# Side-chain replacements in a nanobody against an Acidilobus CBS domain protein

The site on this CBS domain-containing protein from Acidilobus mixes aromatic rings with polar and charged side chains, mostly on loops. A binder must cover the rings while giving partners to the polar groups it takes out of water. Every structure and binding outcome here is computed, with nothing measured.

Target sequence: MRSIAVVDSDGKLIGIITRGSVLSVASSKSEAMASSVAEPPMVILRPDVTLGEAIKSMLKADEWASPVVDSNGRFLGFLTFDDIVQLMINCCAENLKSVSVSDVMSTNVVAVSEEDFISKIWNRMRELRYAGLPVVDSSGRLVGMITQYDLIAKGYSRIHLESEGGASRGPRVKDVMSRSVTYLYPWSSLYEVASLMAKHSYGRVPIVNNSKELKLVGIVDREDVVKSLVR

Starting nanobody: QVQLQESGGGLVQAGGSLRLSCAASGYPFSDLDFGWYRQAPGKEREFVAAIGTGGGTYYADSVKGRFTISRDNAKNTVYLQMNSLKPEDTAVYYCAADLPGEPPTFYWGQGTQVTVSS

Residues are numbered sequentially along each chain, without an antibody scheme. Initially, binder D33, F47, A50 and Y58 gather around target W187, while binder Y37 and F47 rest on target N210. Each round modifies the parent, meaning the best design so far.

## 1. Y58L/P104V

Binder Y58 in CDR2 lies against target P186 and W187, and P104 in CDR3 grazes target Y185. Replacing both brings a large predicted loss, with no reliable pose. Leucine may cover the target's rings poorly, or valine may alter the loop, but the two effects cannot be separated.

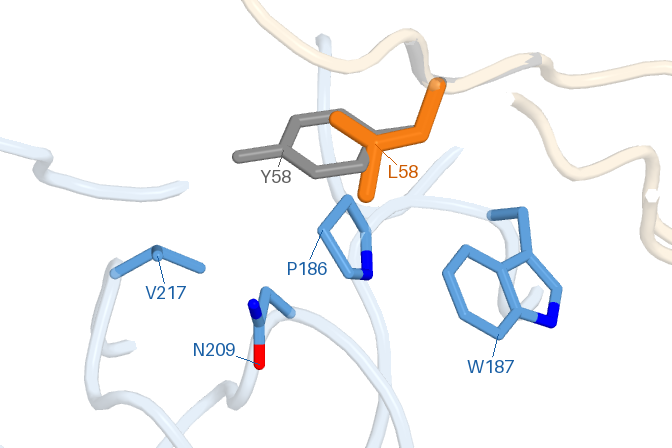
Y58L overlaid on the parent's pose near target P186 and W187, with the old side chain gray, the new one orange and target residues blue. Dashes in these pictures mark polar contacts in a single prediction; a bond that most other predictions lack is treated as absent in the text.

## 2. G52T

Binder G52 in CDR2 only brushes target W187. With threonine, the modelled interaction becomes much weaker and no convincing pose emerges. There is probably too little room for a side chain, or the loop needs a backbone shape that glycine allows.

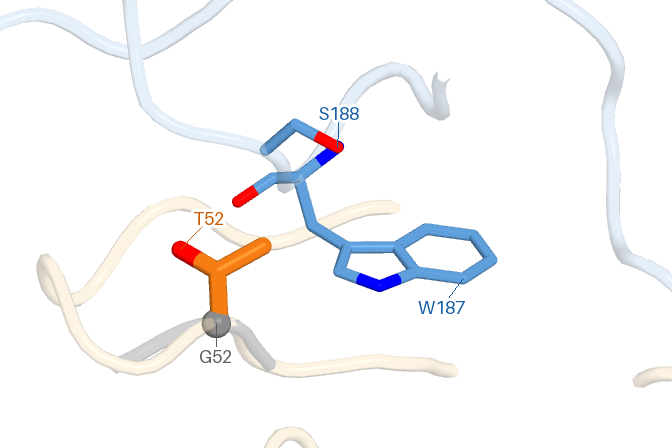
G52T overlaid on the parent's pose near target W187 and S188.

## 3. G56N

Binder G56, also in CDR2, makes faint contact with target S100 and W187. Asparagine gives a large predicted gain, and this design becomes the parent. N56 hydrogen-bonds to target S100 and packs against S100 and S189, so a small amide appears well matched to this serine-rich patch. Binder P104 also settles against target S211.

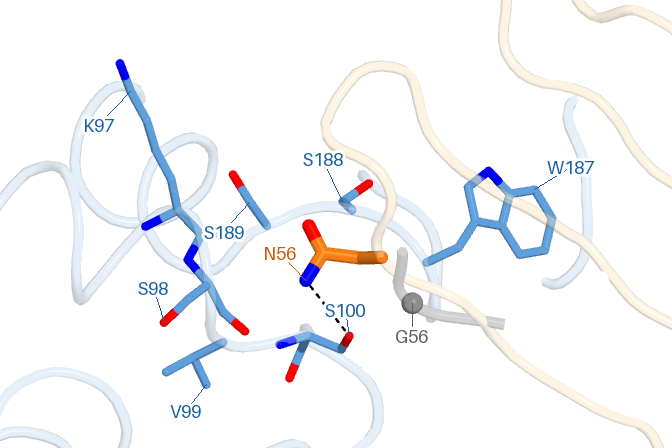
G56N with target S100, W187 and S189.

## 4. P104N/F106V

In CDR3, binder P104 now rests on target S211 and F106 on target K212. The modelled interaction gets stronger with the pair of replacements, and both are carried forward.

The pose shifts: N104 packs on target Y183 and hydrogen-bonds to its backbone, while V106 meets target S211. Binder Y37 trades a hydrogen bond with target N210 for one with the S211 backbone. Binder D33 and N56 lose their bonds to target W187 and S100, and D33 approaches the like-charged target E192. The new backbone bonds may outweigh these costs, though neither replacement can be credited alone.

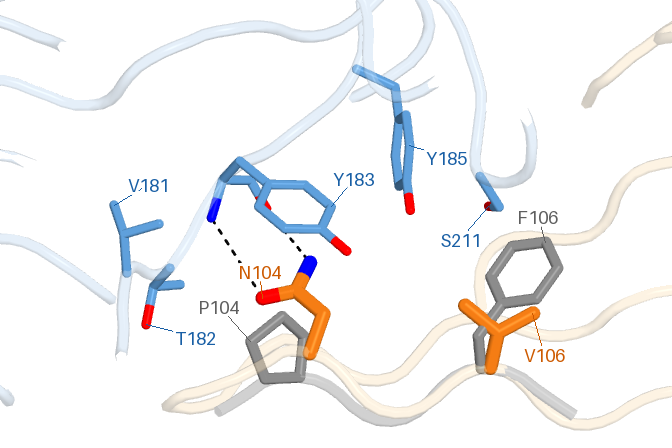
P104N/F106V near target Y183, Y185 and S211, with the old binder overlaid on the new pose.

## 5. D98E

Binder D98 in CDR3 packs against target Y185 and hydrogen-bonds to it. Lengthening it to glutamate leaves predicted binding about the same, so the parent stays. E98 still packs on Y185 but bonds to target W187 and S211 instead, while binder Y37 loses its bond to S211. The exchanges seem to cancel.

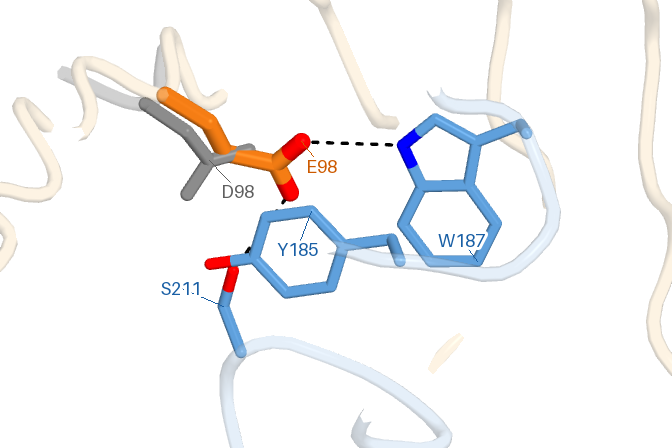
D98E with target Y185, W187 and S211.

## 6. E102P

Binder E102 in CDR3 contacts target S180 and hydrogen-bonds to target Y202. Proline makes little difference to the modelled interaction and is not kept. P102 packs on target H200, and the bond from the binder's G101 backbone to target T182 disappears. The glutamate's contacts appear replaceable.

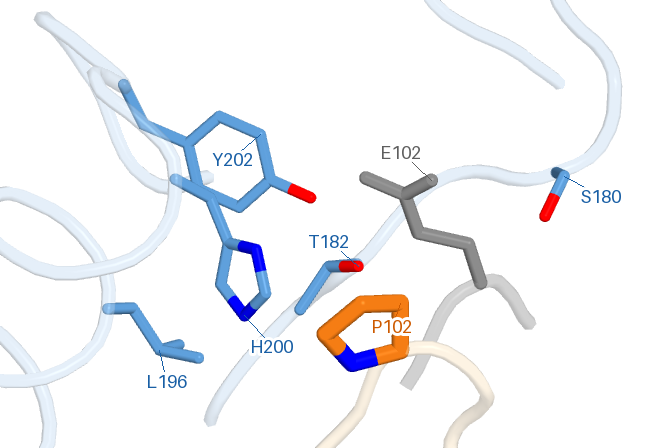
E102P with target S180, T182, H200 and Y202.

## 7. D98I

This round exchanges binder D98, the hydrogen-bond partner of target Y185, for isoleucine. No clear predicted gain or loss follows, and aspartate remains. I98 packs on target Y185, W187 and S211 while nearby hydrogen bonds rearrange, with binder N104 switching from target Y183 to Y185. Packing, which all three residues provide, may matter more here than charge.

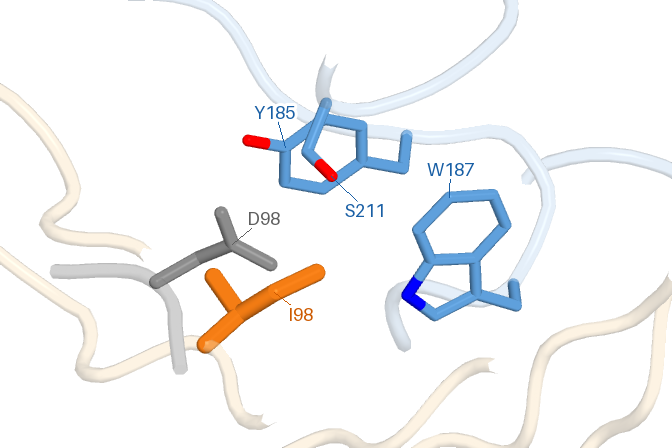
D98I with target Y185, W187 and S211.

## 8. G52I/E102F

Binder G52 sits at the edge of target W187, and E102 touches target S180 and Y202. The double replacement causes a large predicted loss and leaves no dependable pose. Crowding at position 52 would fit round 2, but the phenylalanine's own effect is unknown.

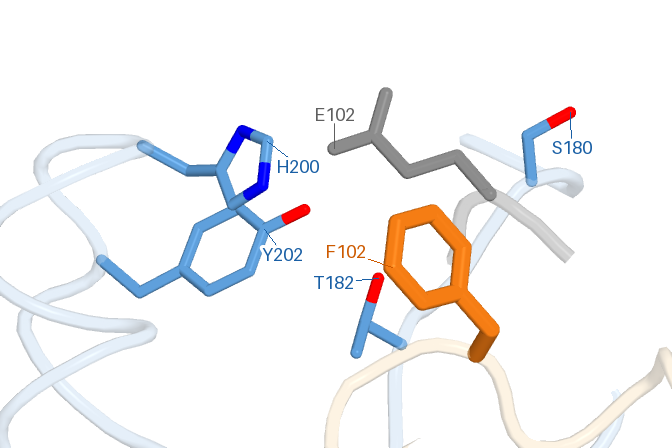
E102F overlaid on the parent's pose near target S180, H200 and Y202.

## 9. N104D

Binder N104 lies on target Y183 and bonds to its backbone. Aspartate, despite its similar shape, makes the modelled interaction much weaker. D104 hardly reaches Y183, and binder D98, G101 and E102 lose hydrogen bonds to target Y185, T182 and Y202, respectively. Aspartate adds a charge and lacks the amide's hydrogen-bond donor, either of which could unsettle CDR3.

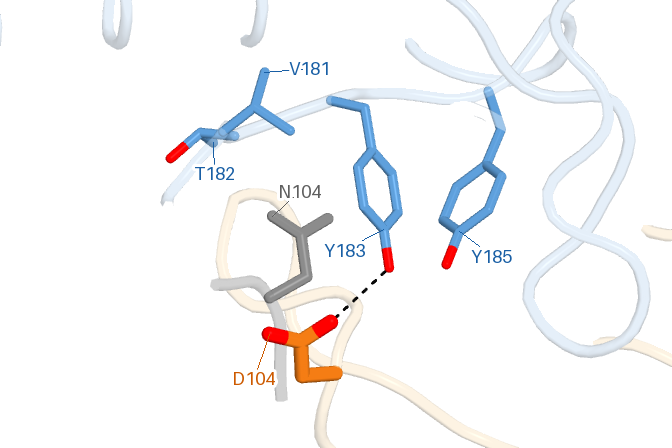
N104D with target T182, Y183 and Y185.

## 10. P103F

Binder P103 in CDR3 lightly touches target S180 and V181. Phenylalanine produces a predicted loss. Its ring finds no lasting contact, and neighboring G101 and E102 lose their bonds to target T182 and Y202. The bulk may disturb the loop without adding any packing.

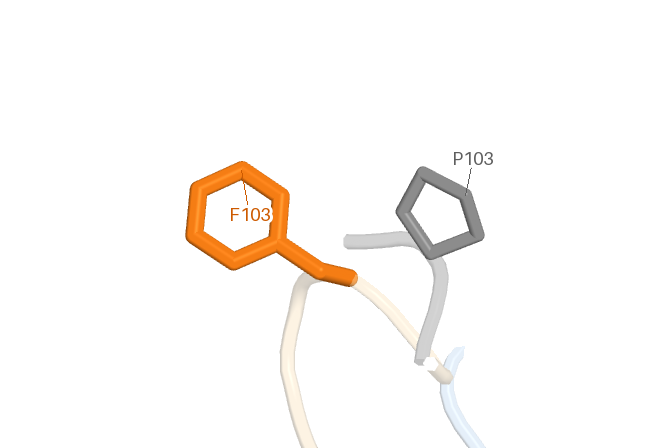
P103F, with the old binder overlaid on the new pose and no target residue near enough to draw.

## 11. N104L

Leucine replaces the amide of binder N104, which bonds to the target Y183 backbone. The result is a large predicted loss. L104 packs on target Y183 and Y185, but its side chain cannot hydrogen-bond. The salt bridge between binder E44 and target K212 also goes, as does the bond from binder G101 to target T182. Together with N104D, this suggests a need for a neutral, polar group.

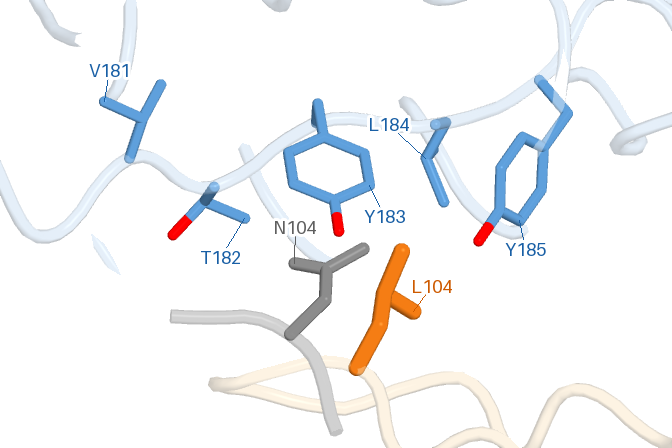
N104L with target Y183 and Y185.

## 12. G52Y/T53S

In CDR2, binder G52 skims target W187, and T53 skims target S189 and E192. The modelled interaction weakens sharply when both are replaced, and no pose is well defined. A tyrosine at 52 is the likelier cause given round 2, although T53S is never tested alone.

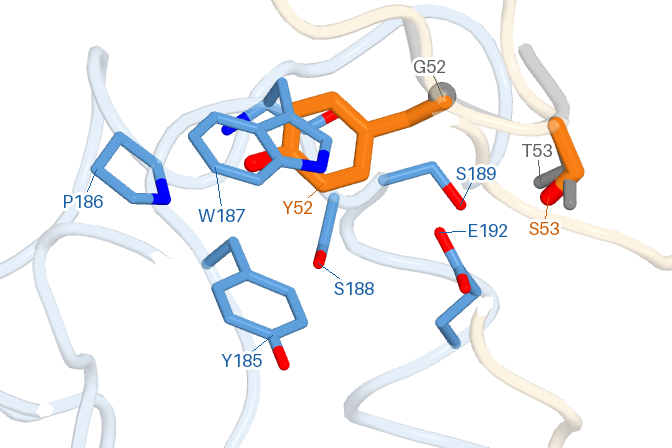
G52Y/T53S overlaid on the parent's pose near target W187, S189 and E192.

## 13. G54Y

Binder G54 in CDR2 just reaches target K97. Tyrosine yields a predicted gain and joins the parent. Y54 packs against target K97, Y191 and E192, probably using its ring to cover helical surface that glycine leaves open.

Binder N56 now bonds to the target K97 backbone, Y58 reaches target S102, and D33 regains its bond to target W187. In CDR3, the G101 bond to target T182 and the N104 bond to the target Y183 backbone are lost.

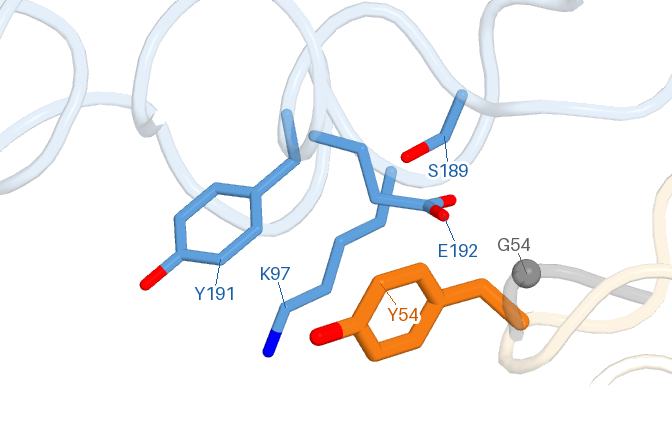
G54Y with target K97, Y191 and E192.

## 14. P103G

Binder P103 now has only a glancing contact with target Y183. Predicted binding is essentially unchanged with glycine, so proline is retained. G103 makes no persistent contact, binder E102 leaves target T182, and binder D33 stops packing on target W187. The contacts do not explain why this costs so little, but the result suggests that round 10 reflects added bulk more than lost proline rigidity.

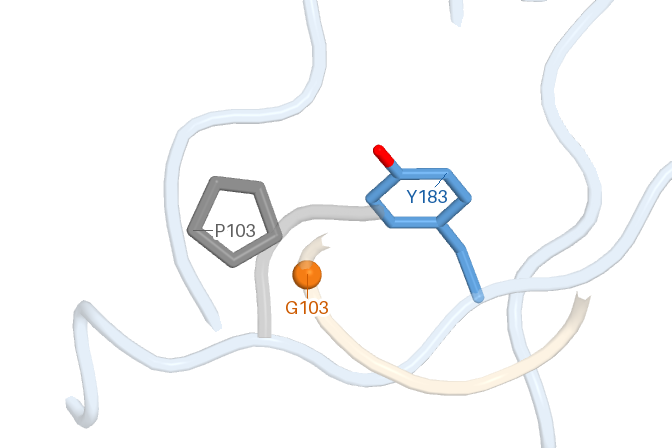
P103G beside target Y183.

## 15. G52P/Y58F

Binder G52 borders target W187, while Y58 packs on target S102, P186 and W187. A large predicted loss follows the two replacements. The pose moves, with P52 pressing on W187 and F58 keeping only P186 and W187. Binder D33 loses its hold on W187, and Y54 leaves target E192. Proline may crowd the tryptophan, though the missing tyrosine hydroxyl could contribute.

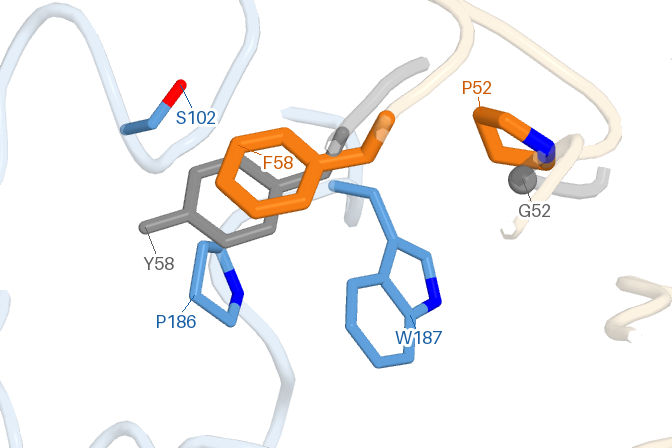
G52P/Y58F with target S102, P186 and W187.

## The resulting design and what the target favors

The best design is that of round 13, carrying G54Y/G56N/P104N/F106V. It shows a large predicted gain over the start, with a confidently modelled interface.

Final nanobody: QVQLQESGGGLVQAGGSLRLSCAASGYPFSDLDFGWYRQAPGKEREFVAAIGTYGNTYYADSVKGRFTISRDNAKNTVYLQMNSLKPEDTAVYYCAADLPGEPNTVYWGQGTQVTVSS

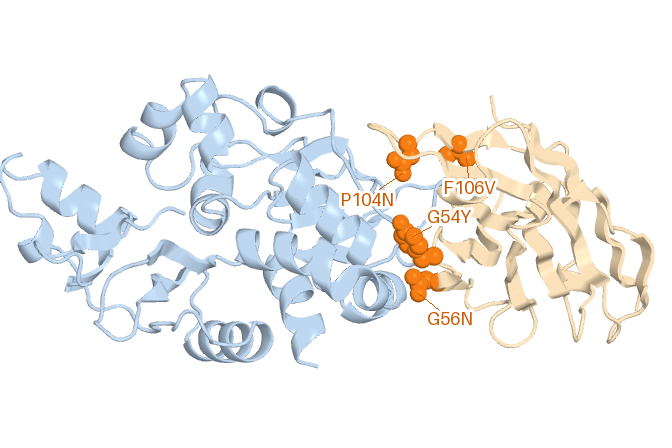
The final complex, with the target pale blue, the binder pale orange and side chains differing from the start as orange spheres.

The predictions favor an interface built around target W187, enclosed by binder D33, F47, A50 and Y58. In CDR2, they favor tyrosine at 54 against target K97, Y191 and E192, and a small amide at 56 beside target S100 and the K97 backbone. In CDR3, they favor asparagine at 104 against target Y183 and Y185. Binder Y37, E44, R45, F47 and V106 cover target N210 to K212, with E44 supplying a salt bridge.

Binder positions 98 and 102 tolerate the single replacements tried without clear benefit. The predictions argue against acidic or purely hydrophobic replacements for N104 and against a bulky ring at 103. They also favor keeping glycine at 52, since every design with a side chain there shows a large predicted loss.